User: The target is a HIT family hydrolase from Thermoprotei.

Target sequence: MKYILSGGGAKCIFCEAVEGDDRKHWVIARSKHSIAVLNIFPYNTAHVMVAPKRHIPRPDLLSRDEVLDLHSLVILVIKAIDREYKPHGYNVGMNIGKVAGAGIESHLHIHVVPRWLGDTNYMPVIGLTKVMPEDLTQTYERIRRSLESVTNTVSTTMEWEDCAEVMQ

Starting minibinder: RRRRLVAPIHVYDPKTGSFFVFPYFRDDDDDDDDDDEDRKVLRRLVELYGRNGFRAVVFDDDGRVLDAN

The predicted pose of the binder on its target:
């Protein structure tokens, strides 16, 4: 007997995060149509991924409301990271896949990667390491606390129906 | 239904010098009402970024500015 294991769609980390507990799934924020998740395999400290709640593989599939909401949450995340870490810059990019017709679909998301001058992770031979090592749990709590400050809210939930309005 | 790139959104952070580009797509039909709604979304994105300390610009296919802050 042969099992066909199509592990891609059944193991979408964003879909599981949407339906699951925030702390268990590293969710730092939710908006009406989007979710922000801390990357547990980060390139740099405070690497966040922001995705629509719908499982869609390409940006042309976003509704107009979803586009506005997604960008609002990206901005909110950047403001929270700015406040806590004051990085020297960001790499921000959208992961766009063309695999929708292959029967395995990816979940569209935007990477928000803070950068610092001289950040490197390949110099272990001479004892140099990345300047910003931090426990993931500490990063998670710092970003969530910063989100409360940026939004002027005191909340046990990190959900905002209109991110654009709370950033004012 | 096939959607095509209408106008990429260019975002600049003057605090760090970082630069981001995001695509925006619309329906590939000739419905003028869709064009009006897409222009409203693009204007709101430019305003959203501007209110939060970013410079944002949207260009048309000819390289002319459709909206900016």
């Amino acid at each position: 007997m042969k099992y066909i294991l199509s592990g891609g769609g059944a193991k979408c980390i964003f879909c599981e995060a949407v339906e699951g507990d925030d702390r268990k799934h590293w969710v730092i924020a939710r908006s009406k149509h989007s979710i922000a998740v801390l990357n547990i395999f980060p390139y740099n400290t405070a690497h966040v991924m922001v995705a629509p709640k719908r499982h869609i593989p390409r940006p042309d599939l976003l509704s107009r409301d979803e586009v506005l909401d997604l960008h609002s949450l990206v901005i909110l995340v950047i403001k929270a990271i700015d406040r806590e870490y004051k990085p020297h810059g960001y790499n921000v990019g959208m992961n766009i896949g063309k695999v929708a017709g292959a029967g395995i679909e990816s979940h569209l998301h935007i990477h928000v990667v803070p950068r610092w001058l001289g950040d490197t992770n390949y110099m272990p031979v001479i004892g140099l390491t990345k300047v910003m090592p931090e426990d993931l749990t500490q990063t998670y709590e710092r970003i969530r606390r910063s989100l409360e400050s940026v939004t002027n809210t005191v909340s046990t939930t990190m959900e905002w129906e209109d991110c654009a309005e709370v950033m004012q | 239904r096939r959607r095509r790139l209408v106008a990429p959104i260019h975002v600049y952070d003057p605090k760090t010098g970082s630069f981001f580009v995001f695509p925006y797509f619309r329906d590939d039909d000739d419905d003028d009402d869709d064009d009006d709604e897409d222009r409203k979304v693009l204007r709101r994105l430019v305003e959203l970024y501007g209110r939060n300390g970013f410079r944002a610009v949207v260009f048309d296919d000819d390289g002319r500015v459709l909206d900016a802050n």

How does this design sit?

Model: All structures and binding outcomes here are computer predictions, not measurements. The binder's second strand lies along the target, with Ser18 hydrogen-bonded to the backbone of target Tyr90, Phe20 against target Val92, and Phe22 against target His71, Val92 and Ile110. The binder's helix follows a target helix, from salt bridges with Arg64, past Leu68 and Ile75, to a hydrogen bond with Lys79.

Each variant is compared with the parent, the best design so far. Replacements always refer to the binder.

User: What happens with P23K, D38E and L45Y?

Model: Predicted affinity decreases sharply, and no reliable pose emerges. In the parent, Pro23 touches target Met94, Asp38 pairs with target Arg64, and Leu45 rests on target Leu68 and His71. Tyrosine may crowd that helix contact, but the replacements cannot be judged separately.

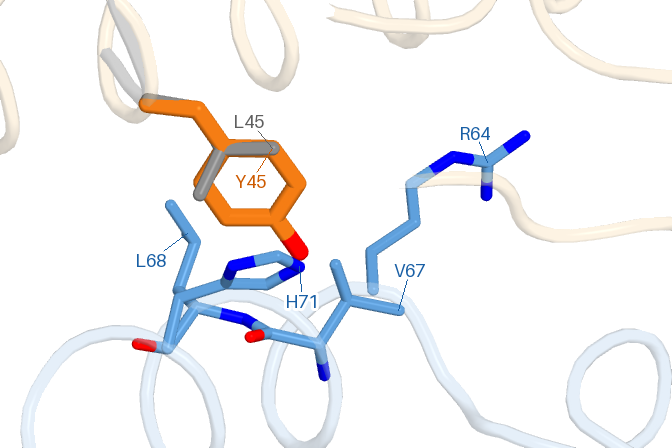
L45Y overlaid on the parent's pose near target Leu68 and His71, with the old side chain gray, the new one orange and target residues blue. Dashes in these pictures mark polar contacts in a single prediction; the discussion ignores those that don't recur across predictions.

User: And F20L with F22V?

Model: This variant is predicted to bind much more weakly, and its placement is uncertain. Both phenylalanines cover the patch around target Val92. Leucine and valine are still hydrophobic, but probably too small together to fill that space.

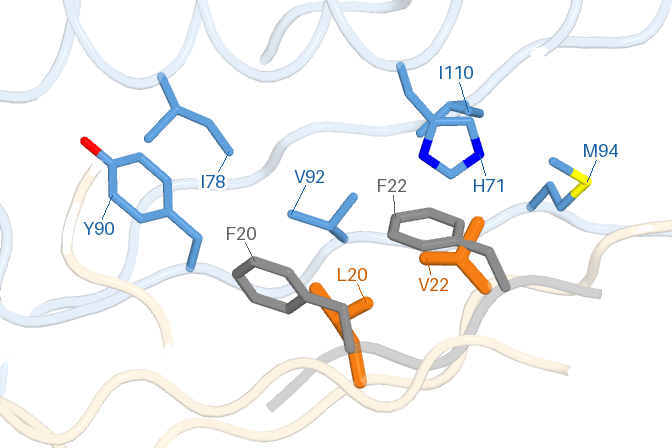
F20L and F22V near target His71, Tyr90, Val92 and Ile110.

User: What about R3L and S18A?

Model: The pair scores below the parent. Leu3 touches target Asp60, as Arg3 does, but Ala18 loses the hydrogen bond to the backbone of target Tyr90. The missing serine hydroxyl is a plausible cause, though it is not tested alone.

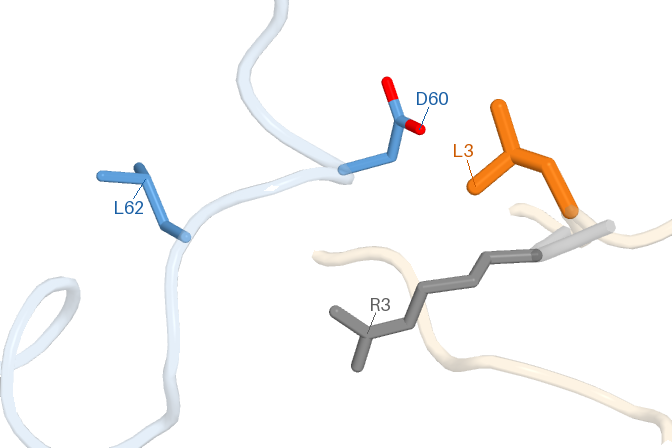
R3L beside target Asp60 and Leu62.

User: How do F25V and E37A fare?

Model: They are predicted to improve binding, so this variant becomes the parent. Val25 keeps the contact with target Asp60 while giving up Pro59, and Ala37 still meets target Arg64. Binder Arg26 gains a hydrogen bond to the backbone of target Leu62. Smaller side chains may let this region settle, even though binder Arg26 and Asp27 now sit near like charges on the target.

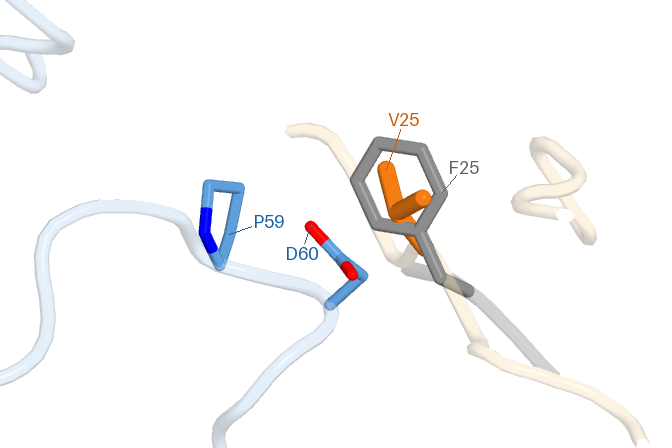
F25V beside target Pro59 and Asp60.

User: What do F20L, R26Q and L48T do?

Model: Predicted affinity decreases steeply, with no dependable pose. The parent's Phe20 covers target Ile78, Tyr90 and Val92, Arg26 bonds to target Leu62, and Leu48 lies across target His71, Ser72, Ile75 and Ala164. Shrinking both hydrophobic side chains could leave gaps under strand and helix alike.

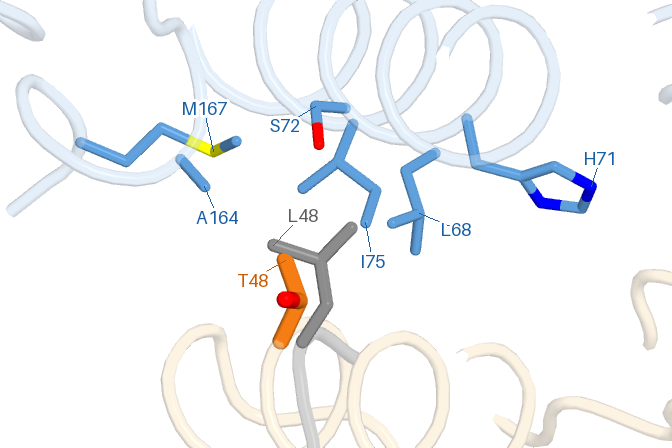
L48T among target His71, Ser72, Ile75 and Ala164.

User: Suppose we make H10F, V25A and R44K.

Model: Predicted binding is essentially unchanged, and the parent stays. Position 10 has no lasting target contact either way, Ala25 still touches target Asp60, and Lys44 keeps arginine's contact with target Leu68, presumably through its similar hydrocarbon stem. Binder Pro23 also reaches target Pro59, without a net benefit.

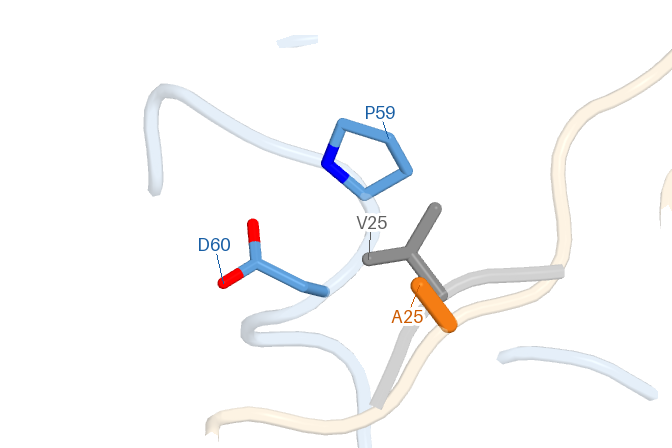
V25A next to target Pro59 and Asp60.

User: What about R26D, L45E and N52W?

Model: The variant scores far below the parent and cannot be placed reliably. Glutamate puts a charge where Leu45 meets target Leu68 and His71, which is probably costly. Tryptophan replaces the small amide that bonds to target Lys79, and aspartate removes the arginine that bonds to target Leu62.

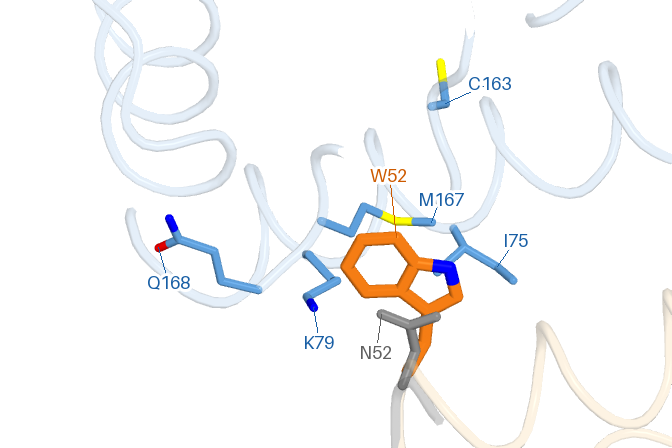
N52W overlaid on the parent's pose near target Ile75 and Lys79.

User: And R3Q, V25H and R51W?

Model: These are predicted to impair binding severely, leaving the pose unresolved. In the parent, Arg3 forms a salt bridge with target Asp60, Val25 touches the same residue, and Arg51 only grazes target Ala164. Those peripheral contacts do not readily explain so large a loss.

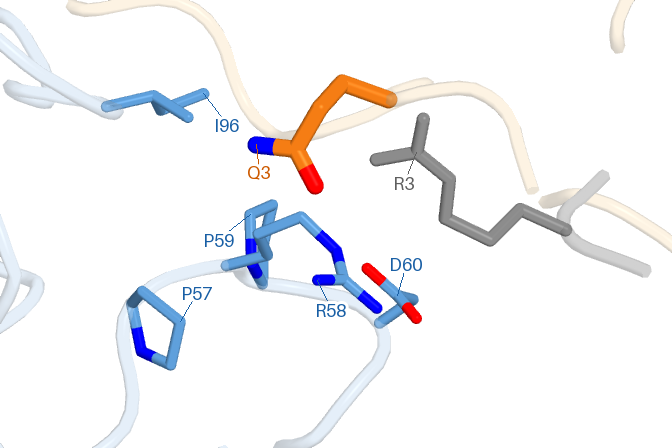
R3Q overlaid on the parent's pose near target Arg58 and Asp60.

User: How does D38R with N52D compare?

Model: It is predicted to bind far more weakly, with no trustworthy pose. Asp38 pairs with target Arg64, so arginine there would turn attraction into repulsion. Asp52 could in principle pair with target Lys79, but it also brings a charge beside target Ile75.

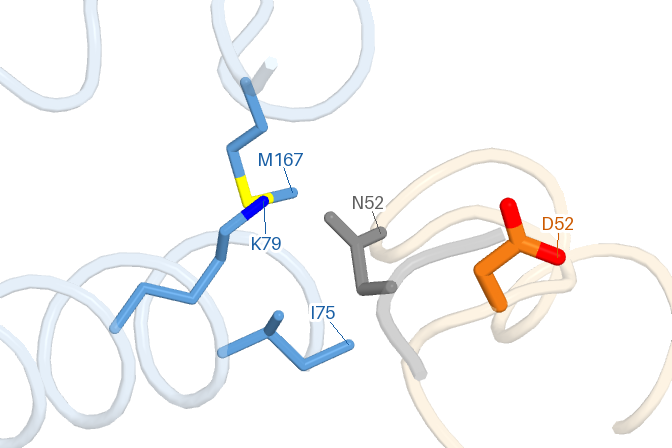
N52D overlaid on the parent's pose near target Ile75 and Lys79.

User: What happens with R3H and F22H?

Model: Predicted affinity decreases greatly. His3 touches target Asp60 without the salt bridge. His22 keeps target His71 but loses Val92 and Ile110, while binder Phe20 lets go of target Tyr90 and binder Leu48 of target His71. This suggests that a smaller, polar ring suits the hydrophobic center poorly.

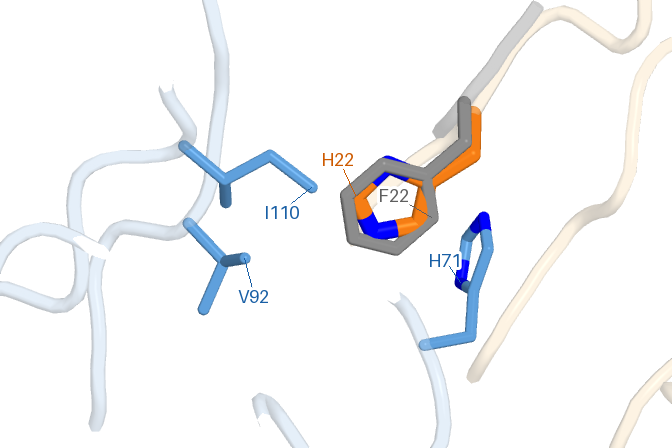
F22H with target His71, Val92 and Ile110.

User: And D38R paired with N52H?

Model: This scores far below the parent, without a credible pose. Histidine replaces the asparagine that bonds to target Lys79, and Arg38 again would face target Arg64. The shared charge reversal is a likely culprit, although position 52 changes both times.

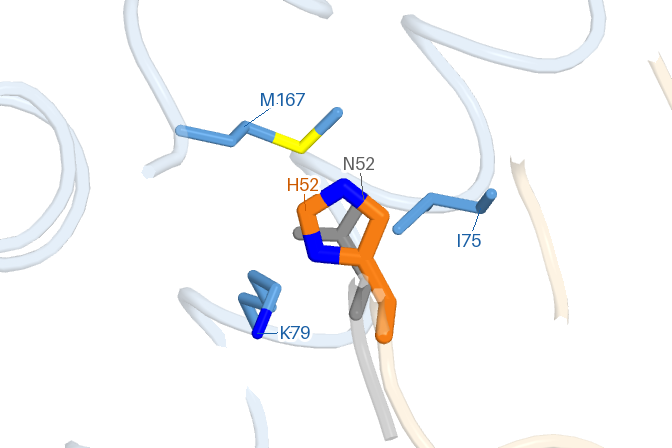
N52H near target Ile75, Lys79 and Met167.

User: What do R3M, V25Q and D34E give?

Model: The variant is predicted to bind more tightly and becomes the parent. Asp34 only brushes target Arg64 in the previous parent, whereas the longer Glu34 forms a salt bridge. Met3 gives up the salt bridge to target Asp60 but also removes a positive charge near target Arg58. Met3 and Gln25 only skim target Asp60, and binder Pro23 gains target Pro59. Better charge matching may explain the gain.

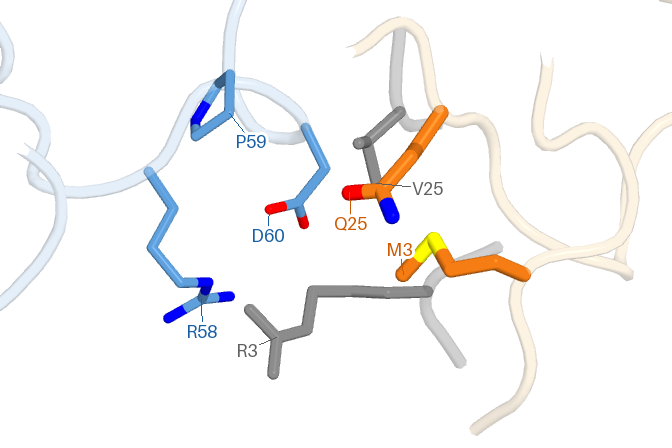
R3M and V25Q near target Arg58, Pro59 and Asp60.

User: How about T16L and F20K?

Model: A large decrease in affinity is predicted, and no clear pose remains. The parent's Thr16 lies against target His88 and Gly89, where leucine would add bulk. Lysine would put a charge on the hydrophobic patch that Phe20 covers, which seems the greater liability.

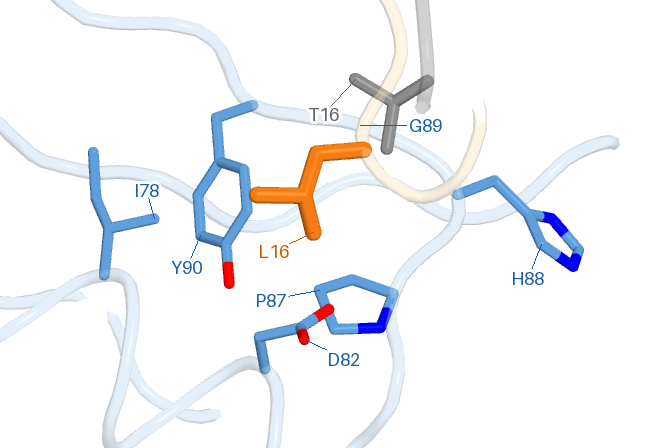
T16L near target His88, Gly89 and Tyr90.

User: What about I9L, E34D and A37E?

Model: Together they are predicted to impair binding. Leu9, like isoleucine, only grazes target His71. Asp34 keeps the salt bridge to target Arg64 and adds a backbone hydrogen bond, while Glu37 touches that arginine as alanine does. The contacts do not explain the decline.

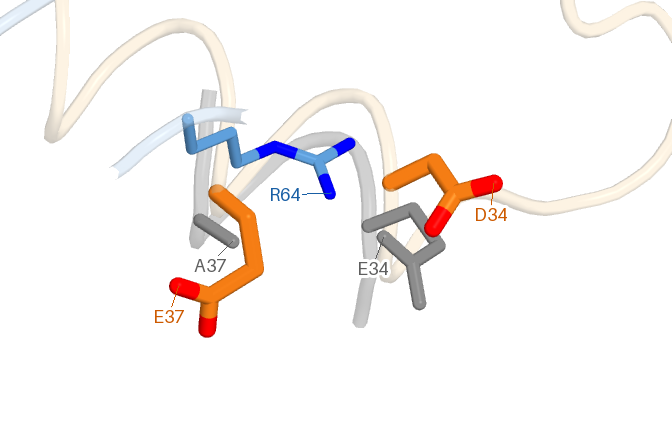
E34D and A37E around target Arg64.

User: And I9L with P8T?

Model: Predicted affinity increases, making this the new parent. Position 8 has no persistent target contact before or after, and Leu9 still just brushes target His71, though binder Gln25 now rests on target Asp60. Threonine suits a strand better than proline, so the benefit may come through the binder's own fold.

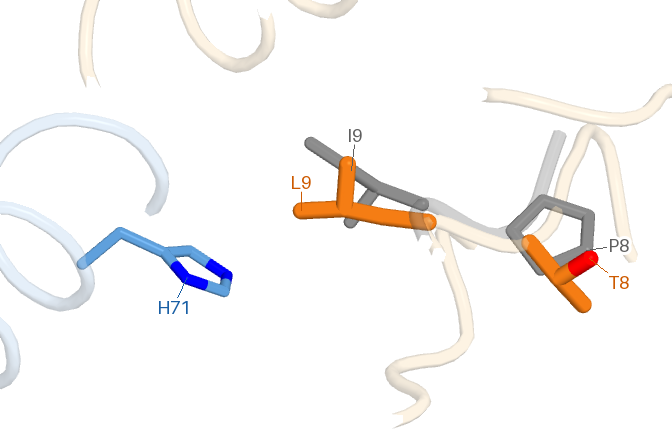
P8T and I9L with target His71.

User: What do L9H and R44I do?

Model: The variant scores well below the parent, with no settled pose. Leu9 makes only glancing contact with target His71, and Arg44 lies on target Leu68. A polar ring in the strand or a branched residue in the helix could disturb the binder, but the cause is unclear.

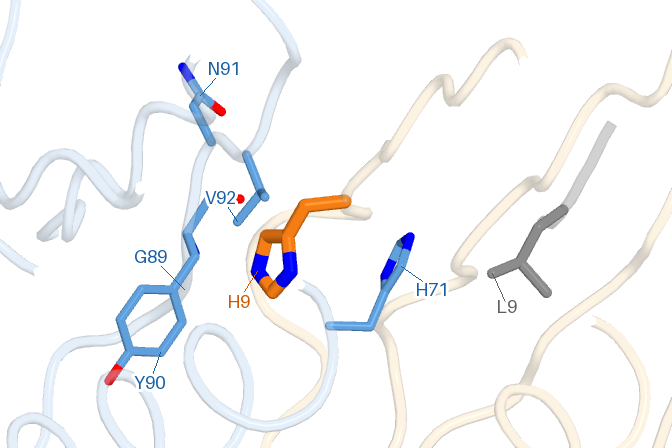
L9H overlaid on the parent's pose near target His71 and Val92.

User: How do F20Y, V41A and Y49K fare?

Model: They are predicted to impair binding greatly, and the placement becomes unreliable. Tyr20 brings a hydroxyl to the patch around target Ile78. Ala41 offers less surface than valine to target Arg64 and Leu68. Lys49 removes the tyrosine that bonds to target His71 and covers Ile75. Any of these could contribute.

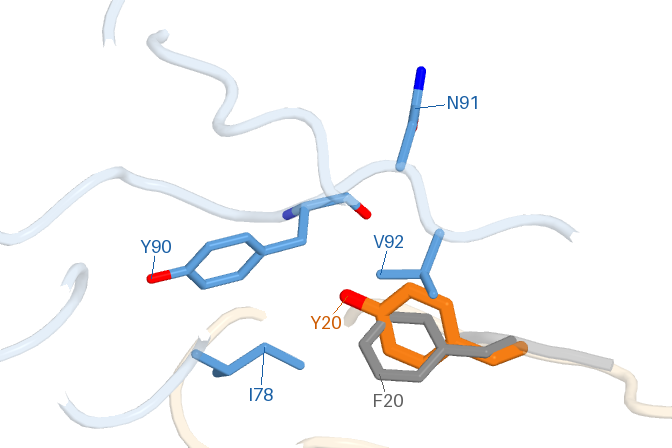
F20Y overlaid on the parent's pose near target Ile78, Tyr90 and Val92.

User: What about E34R, L48E and Y49F?

Model: Much weaker binding is predicted, with no convincing pose. Arg34 would face target Arg64 in place of a salt bridge, Glu48 puts a charge near target Ile75, and Phe49 lacks the hydroxyl that bonds to target His71. Their individual costs are unknown.

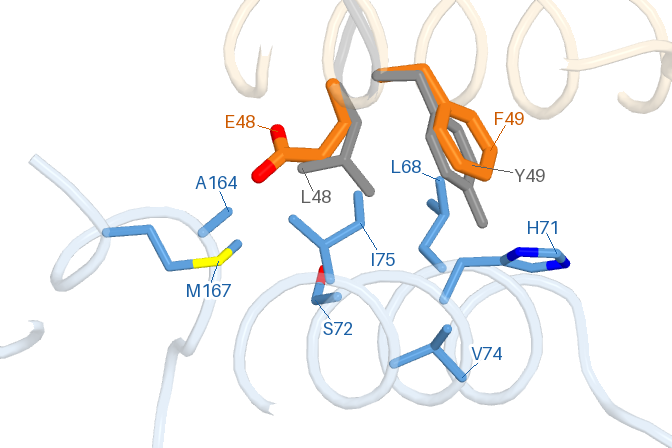
L48E and Y49F overlaid on the parent's pose near target His71, Ser72 and Ile75.

User: And L48M with N52Y?

Model: Predicted affinity decreases substantially, so the parent stays. Met48 keeps target Ser72 and Ile75 but loses His71 and Ala164. Tyr52 touches target Ile75 and Lys79 without the hydrogen bond. Farther away, binder Asp13 gains a hydrogen bond to the backbone of target Tyr90, but binder Lys15 loses its salt bridge to target Asp82 and binder Phe20 leaves target Tyr90. The larger side chains may shift the whole binder.

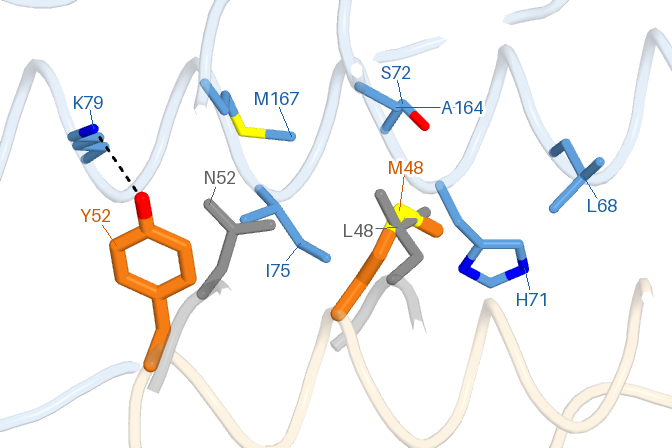
L48M and N52Y along target His71, Ser72, Ile75 and Lys79.

User: Which design comes out best overall?

Model: The one carrying R3M, P8T, I9L, F25Q, D34E and E37A. It is predicted to bind much more tightly than the starting design, with a confidently modelled interface.

Final sequence: RRMRLVATLHVYDPKTGSFFVFPYQRDDDDDDDEDDADRKVLRRLVELYGRNGFRAVVFDDDGRVLDAN

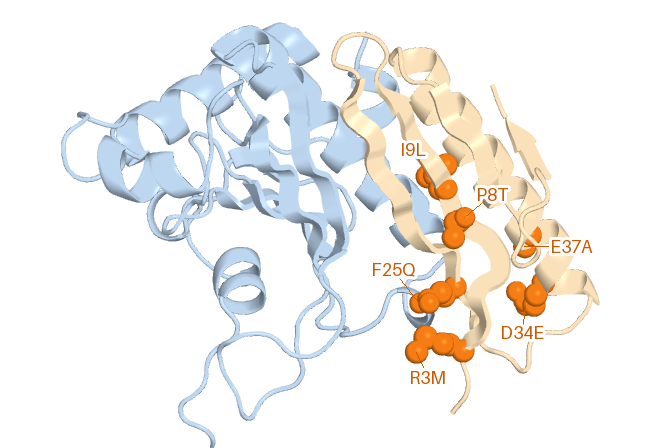
The whole final complex, with the target pale blue, the binder pale orange and side chains that differ from the start as orange spheres.

User: So what does this target want from a binder?

Model: Every variant combines replacements, so preferences at single positions are inferences. The predictions favor large nonpolar rings, binder Phe20 and Phe22, over target Ile78, Val92 and Ile110. On the binder's helix, they favor hydrophobic Val41, Leu45 and Leu48 along the target helix from Leu68 to Ile75, with binder Tyr49 bonding to target His71.

Around that core, they favor small hydrogen-bonding side chains: binder Ser18 for the backbone of target Tyr90, and binder Asn52 for target Lys79. Target Arg64 is best met by acidic residues, Glu34 and Asp38, with a small Ala37 nearby. Binder positions 3 and 25, beside target Asp60, appear more accommodating.

The predictions argue against shrinking the phenylalanines, putting polar or charged groups at binder positions 20, 22, 45 or 48, adding bulk at position 52, and facing target Arg64 with a positive charge at position 34 or 38.